The target is a P-loop containing nucleoside triphosphate hydrolase protein.

Target sequence: MGKLIVLTGLDGSGTSTVAEHLHMADSGSTKLKSPPFPFSTNRHELDEKLYSVSPASHYLYYLASNVYLSELINDTMSKKDGNVYCVRYFIDTVVSHRAKGVDVAYEYETNLYSIRKPDYIFYLDVEEEERQKRLNLRGRGFLDNQLDDKELLNRFLKEFNSLEGEFIRISTTNRNIDEIVQEIQSYIK

Starting minibinder: MIILGQDTENMDAEDLFDLFLELLSHYGKLNKFSEEEYYKYYRKFKKQVKEKIFNEEEFIKSL

A model of the two together, with the target as the first chain:
């Protein structure tokens, strides 16, 4: 049976790279990312306008995108037997908004919505110096720059740590991509 | 502009980097380069997309 596998971590941790390599190595799999189209349209402007001055509204936008992404995942998995690799998901929405002081529950099922629970969540861990190097090589967006605020970065890390039982931590510092992919694949059964 | 069915107009840096990886994967090039080569080609890709001169066939041939 196909599995839902989520890649999460701080900006610059390698979620896109790891997900693409996992997808390439796994015939019949699908790669999706959060937020999906049409929520991905203009997300740069929404992040800039909302994250700092209205984190509650930013949260509601991303929550809506997670509910829709969950429906896309369910549809994909009903039609295909392969794994789904998802670049970021509900855990990212919860962590990033808790870090801004929004009182958000980590609940996949509520009276309002149902979000498909992942079979695996991999947290890509990276040393801060290497994370900064990767961001500088890739280019930096608005949200990438937000974590240069040390207090916000520490709140992100604290909020991820509060959910430590929900994910498998994978160290990525000074490791080649094949090594990281093989380790992740060893967990997926 | 549209690359692999995706509109690049409003992509942030992470989205654009992910698109670059998908492009390499589409042409079977994802595992062909060193880390330094990937970033070199990504910078070329990013520049051409931002300047609106990107041509997919010419770019892939240049790798």
């Amino acid at each position: 049976m196909g599995k839902l596998i989520v890649l999460t971590g701080l900006d610059g941790s390698g979620t896109s790279t790891v997900a693409e390599h996992l997808h390439m190595a796994d015939s019949g799999s699908t790669k999706l990312k959060s937020p999906p189209f049409p929520f991905s349209t203009n997300r740069h402007e929404l992040d800039e306008k909302l994250y700092s001055v209205s984190p509650a509204s930013h949260y509601l936008y991303y929550l809506a995108s997670n509910v829709y992404l969950s429906e896309l995942i369910n549809d994909t998995m009903s039609k295909k037997d392969g794994n789904v690799y998802c670049v970021r998901y509900f855990i990212d929405t919860v962590v990033s908004h808790r870090a801004k002081g929004v009182d958000v529950a980590y609940e996949y099922e509520t009276n309002l919505y149902s979000i498909r629970k992942p079979d695996y969540i991999f947290y890509l861990d990276v040393e801060e110096e290497e994370r900064q190097k990767r961001l500088n090589l890739r280019g930096r967006g608005f949200l990438d720059n937000q974590l240069d605020d040390k207090e916000l970065l520490n709140r992100f890390l604290k909020e991820f740590n509060s959910l430590e039982g929900e994910f498998i931590r994978i160290s990525t510092t000074n490791r080649n991509i094949d090594e990281i992919v093989q380790e992740i694949q060893s967990y997926i059964k | 502009m549209i690359i692999l069915g995706q509109d690049t107009e409003n992509m942030d840096a992470e989205d654009l980097f992910d698109l670059f990886l998908e492009l390499l994967s589409h042409y079977g090039k994802l595992n062909k380069f060193s880390e330094e080569e990937y970033y070199k080609y990504y910078r070329k890709f990013k520049k051409q997309v931002k300047e609106k001169i990107f041509n997919e066939e010419e770019f892939i041939k240049s790798l």

Every structure and binding outcome described here is computed rather than measured.

Do the binder swaps E14D and E22Y give the target a stronger partner than the parent, meaning the best design so far?

Result: No, a far weaker one is predicted, with no reliable pose. The parent's Glu14 forms a salt bridge with target Arg88, and its Glu22 with target Lys31. Shortening one acid and removing the other may disrupt both pairs.

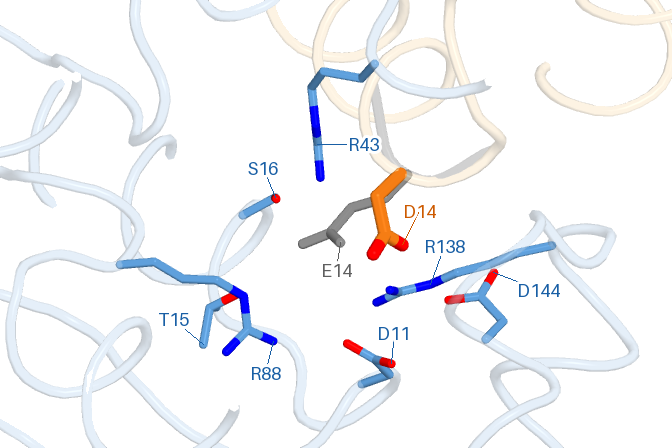
E14D near target Arg43, Arg88 and Arg138, with the old side chain gray, the new one orange and the target's residues blue. In every panel, a dashed line is a polar contact in that particular model; the text counts only contacts that most of the models share.

Is it correct that the D12V, F17D design outperforms the parent?

Result: No, it is predicted to underperform. Val12 replaces a salt bridge to target Arg43 with packing, while Asp17 adds one to target Arg138, where Phe17 rested. The new pair apparently cannot make up for losing the old pair and the ring.

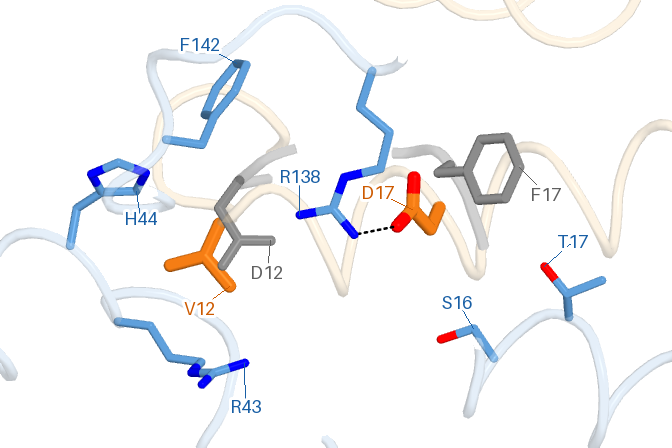
D12V and F17D near target Arg43, His44 and Arg138.

Which way does binding move with L21F and R43M?

Result: Sharply downward in the prediction, which cannot place the binder with confidence. Leu21, in the binder's first helix, fits against target Ser16, Thr17 and Glu20, whereas binder Arg43 only grazes target Leu137. Crowding by the larger ring is a plausible cause.

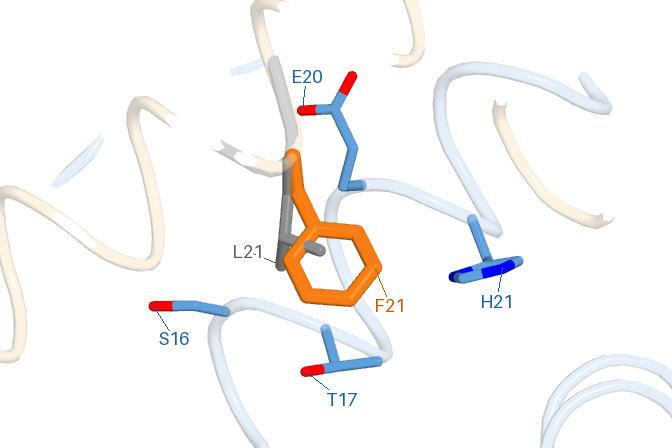
L21F laid onto the parent's pose, near target Ser16, Thr17 and Glu20.

Do D18L and L30N make a stronger partner?

Result: No, a much weaker one is expected, and its pose is uncertain. Binder Asp18 pairs with target Lys31 and Lys33, and Leu30, in a binder loop, lies against target Glu20, His21 and Met24. Losing either the charge or the hydrophobic contact could be responsible.

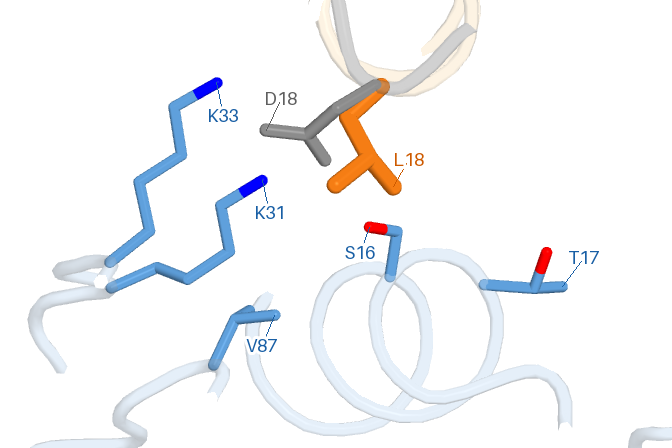
D18L laid onto the parent's pose, near target Ser16, Lys31 and Lys33.

Does the E14D, E22N design outperform the parent?

Result: It underperforms badly in the model and finds no dependable pose. The salt bridges to target Arg88 and Lys31 are again at stake, since aspartate has less reach and asparagine has no charge.

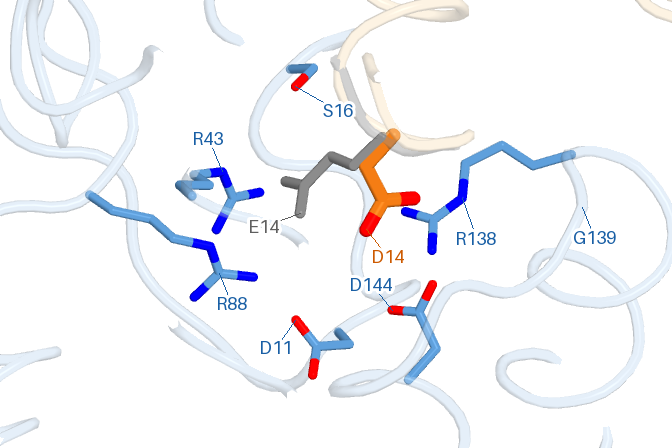
E14D laid onto the parent's pose, near target Arg43, Arg88 and Arg138.

In which direction do L30K and K46R shift binding?

Result: Predicted binding deteriorates greatly, leaving the pose unresolved. Binder Lys46 only brushes target Arg138 and Gly139, so the likelier cause is a charge replacing the leucine against target His21 and Met24.

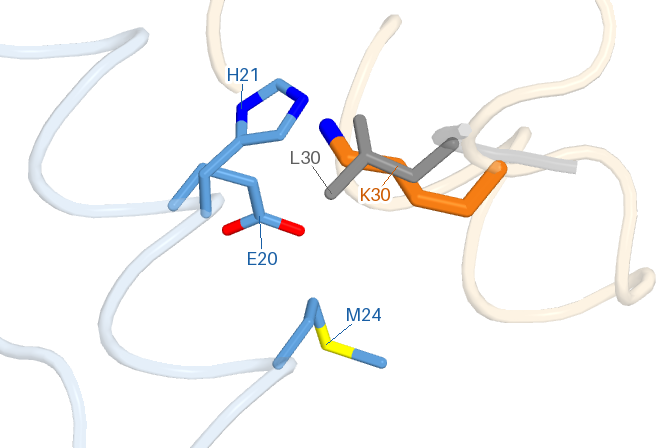
L30K near target Glu20, His21 and Met24.

Do A13S and Q48E give the target a stronger partner?

Result: Yes, a far stronger one is predicted, and it becomes the parent. Binder Ala13 touches target Gly139 and Arg140, while serine keeps only the glycine contact. Position 48, in the second helix, has no steady contact before or after. Binder Glu14 switches its salt bridge from target Arg88 to Arg43, which may help, but neither swap can be credited alone.

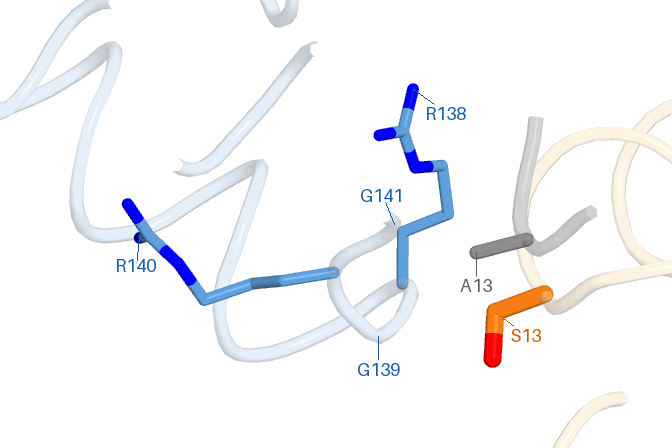
A13S near target Arg138, Gly139, Arg140 and Gly141.

Is it correct that adding N10Q and D15F improves on this parent?

Result: No, modelled binding is weaker. Gln10 comes to rest on target Asn42. Phe15 lies against target Lys33, Ser34, Pro35 and Ser40, but gives up the aspartate's salt bridges to target Lys33 and Arg43 and its hydrogen bond to His44. Packing seems a poor substitute for those polar links.

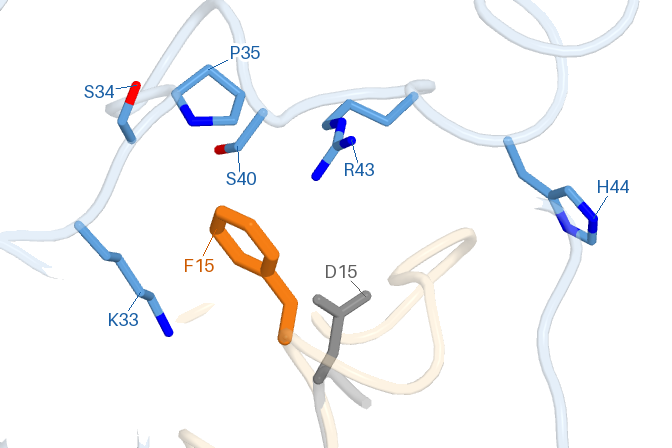
D15F near target Lys33, Pro35, Arg43 and His44.

Which way does binding go with D15W and Y42W?

Result: Steeply downward, by prediction. Trp42 preserves the tyrosine's packing and backbone hydrogen bond with target Arg138. Trp15 trades the aspartate's polar links for packing around target Pro35 and Pro36, again suggesting that an acid suits this spot, though either swap may contribute.

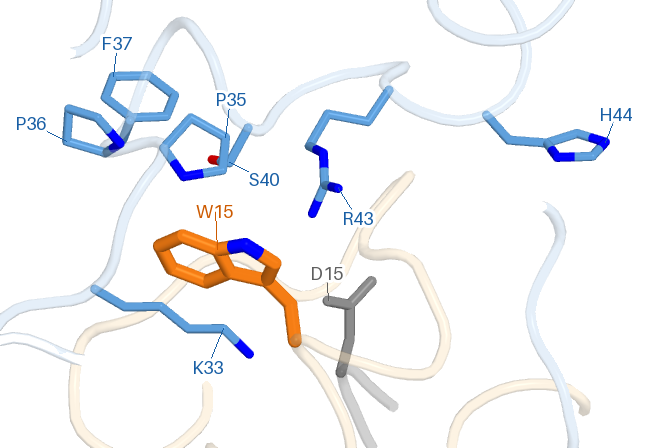
D15W near target Lys33, Pro35, Pro36 and Arg43.

Would Y39Q and Y42E make a stronger partner?

Result: No, a far weaker one is computed, without a trustworthy pose. On the parent's second helix, Tyr39 leans on target Leu137 and Tyr42 holds target Arg138. Flexible polar side chains probably cannot replace the broad surfaces of both rings.

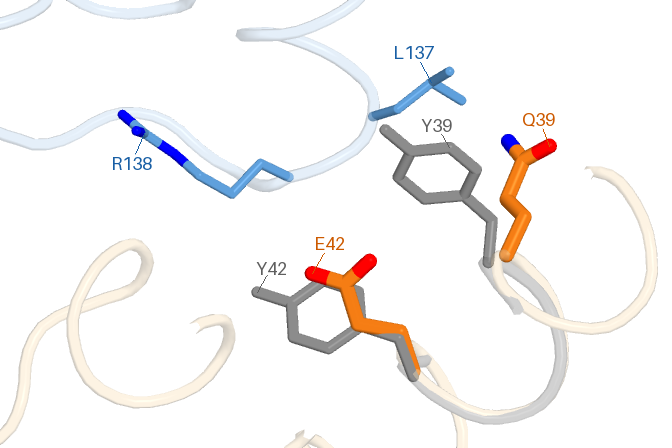
Y39Q and Y42E laid onto the parent's pose, near target Leu137 and Arg138.

Does the Y38F design outperform the parent?

Result: Yes, it is predicted to bind better, and the swap is carried forward. Neither ring at this second-helix position touches the target steadily. Binder Leu21 gains packing against target Ser16, but the contacts do not explain why removing the hydroxyl helps.

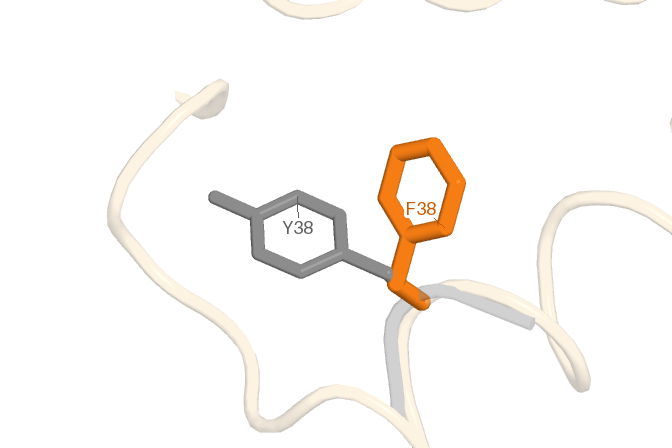
Y38F, with no target residue close enough to draw.

In which direction does Y42F move binding?

Result: Far downward in the model. Without the hydroxyl, the hydrogen bond to the backbone of target Arg138 disappears, as does the ring's packing. The pose shifts, and the binder loses contacts with target Arg43, Glu20 and Met24. This single swap suggests that the hydrogen bond helps position the whole binder.

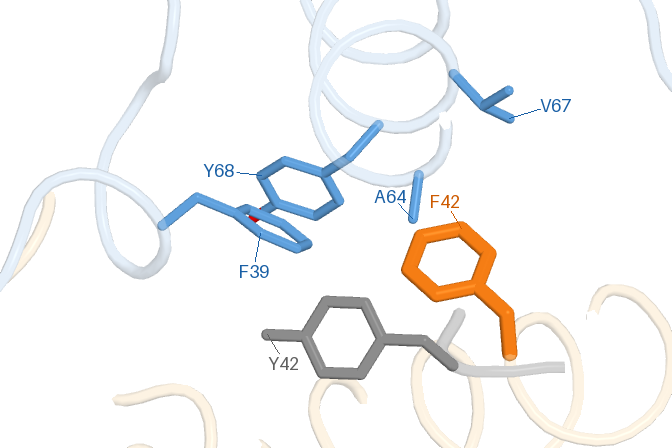
Y42F, with the old binder laid onto the new pose, near target Phe39, Ala64, Val67 and Tyr68.

Do S13E and Y39L give the target a stronger partner?

Result: No, a weaker one is expected. Glu13 reaches target Arg140 as well as Gly139, Leu39 still meets target Leu137, and binder Asp12 gains a contact with target Gly141. These contacts leave the decline unexplained.

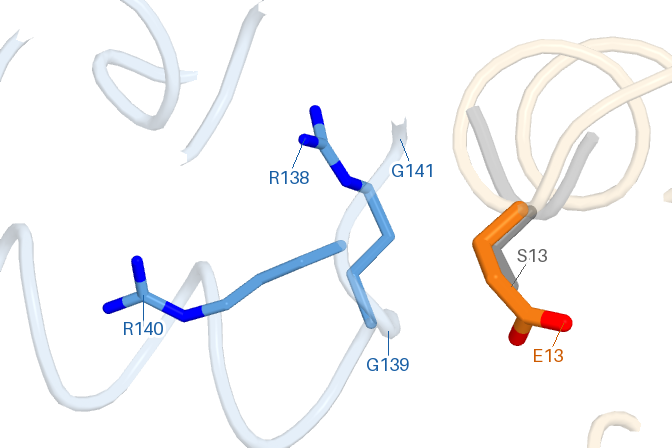
S13E near target Gly139, Arg140 and Gly141.

Is it correct that E22N alone outperforms the parent?

Result: No, it is predicted to underperform. Binder Glu22 has packing and a salt bridge with target Lys31, while asparagine offers only a hydrogen bond. The charge pair appears to be worth more than relief from the like charge of nearby target Glu20.

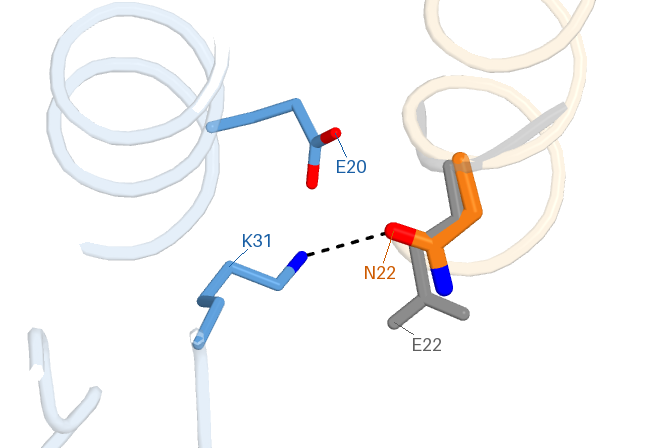
E22N near target Glu20 and Lys31.

Which way do D15V and L21K take binding?

Result: Computed binding drops greatly. Val15 loses the aspartate's links to target Arg43 and His44. Lys21 hydrogen-bonds to target Ser16 and Thr17 but keeps the leucine's packing only at Thr17. Binder Asp12 also lets go of target His44, and binder Lys46 of the target Arg138 backbone. The new bonds seem too little compensation.

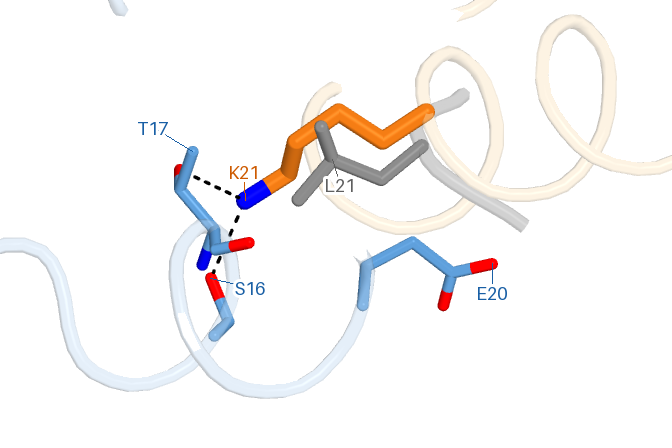
L21K near target Ser16, Thr17 and Glu20.

Would F17D and E22Y make a stronger partner?

Result: No, a much weaker one is predicted, with no settled pose. The swaps remove the ring lying on target Arg138 and the acid paired with target Lys31, and the two losses may compound.

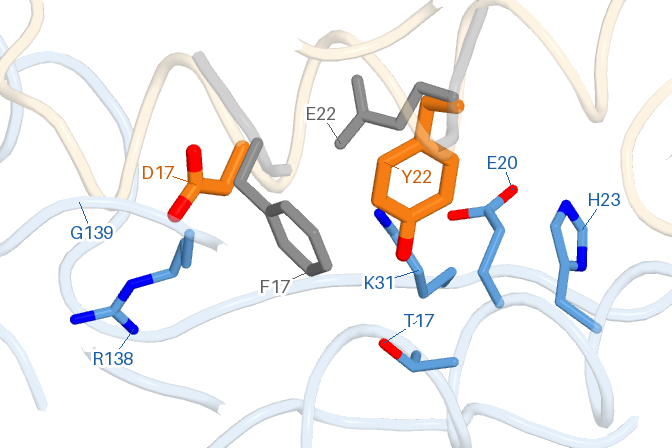
F17D and E22Y laid onto the parent's pose, near target Glu20, Lys31 and Arg138.

Does the E35N design outperform the parent?

Result: No, predicted performance is on par, and the parent stays. Binder Glu35 merely skims target Leu137 and asparagine makes no lasting contact, so little seems to depend on this side chain.

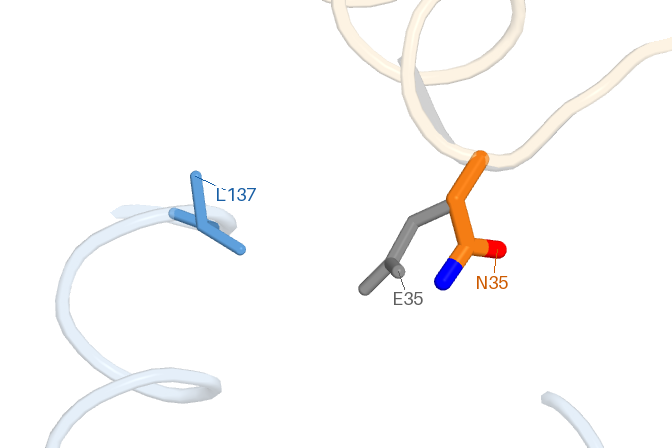
E35N near target Leu137.

The best design overall carries A13S, Y38F and Q48E. It is predicted to bind far better than the start, with a confidently modelled interface.

Final sequence: MIILGQDTENMDSEDLFDLFLELLSHYGKLNKFSEEEFYKYYRKFKKEVKEKIFNEEEFIKSL

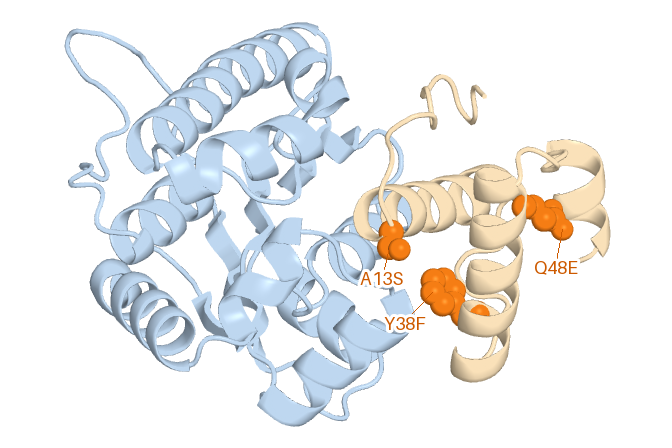
The final complex, with the target pale blue, the binder pale orange and the side chains changed by A13S, Y38F and Q48E as orange spheres.

For this target, the predictions favor an acidic first helix facing its basic residues: Glu14 and Asp15 for target Arg43, Asp18 for target Lys33, and Glu22 for target Lys31. They favor hydrophobic support alongside, with Phe17 on target Arg138, Leu21 on target Ser16, Thr17 and Glu20, and Leu30 on target His21 and Met24. In the second helix, they favor Tyr39 against target Leu137 and, at position 42, a ring that can donate a hydrogen bond to the backbone of target Arg138. Binder Phe38 and the combination of Ser13 and Glu48 are worth keeping, though their benefit is not well explained.

The clearest things to avoid, each shown by a single swap, are removing the hydroxyl of binder Tyr42 and the charge of binder Glu22. Paired swaps also argue, less conclusively, against shortening binder Glu14, putting nonpolar side chains at 15 or 18, an acid at 17, a ring or a charge at 21, or a polar side chain at 30.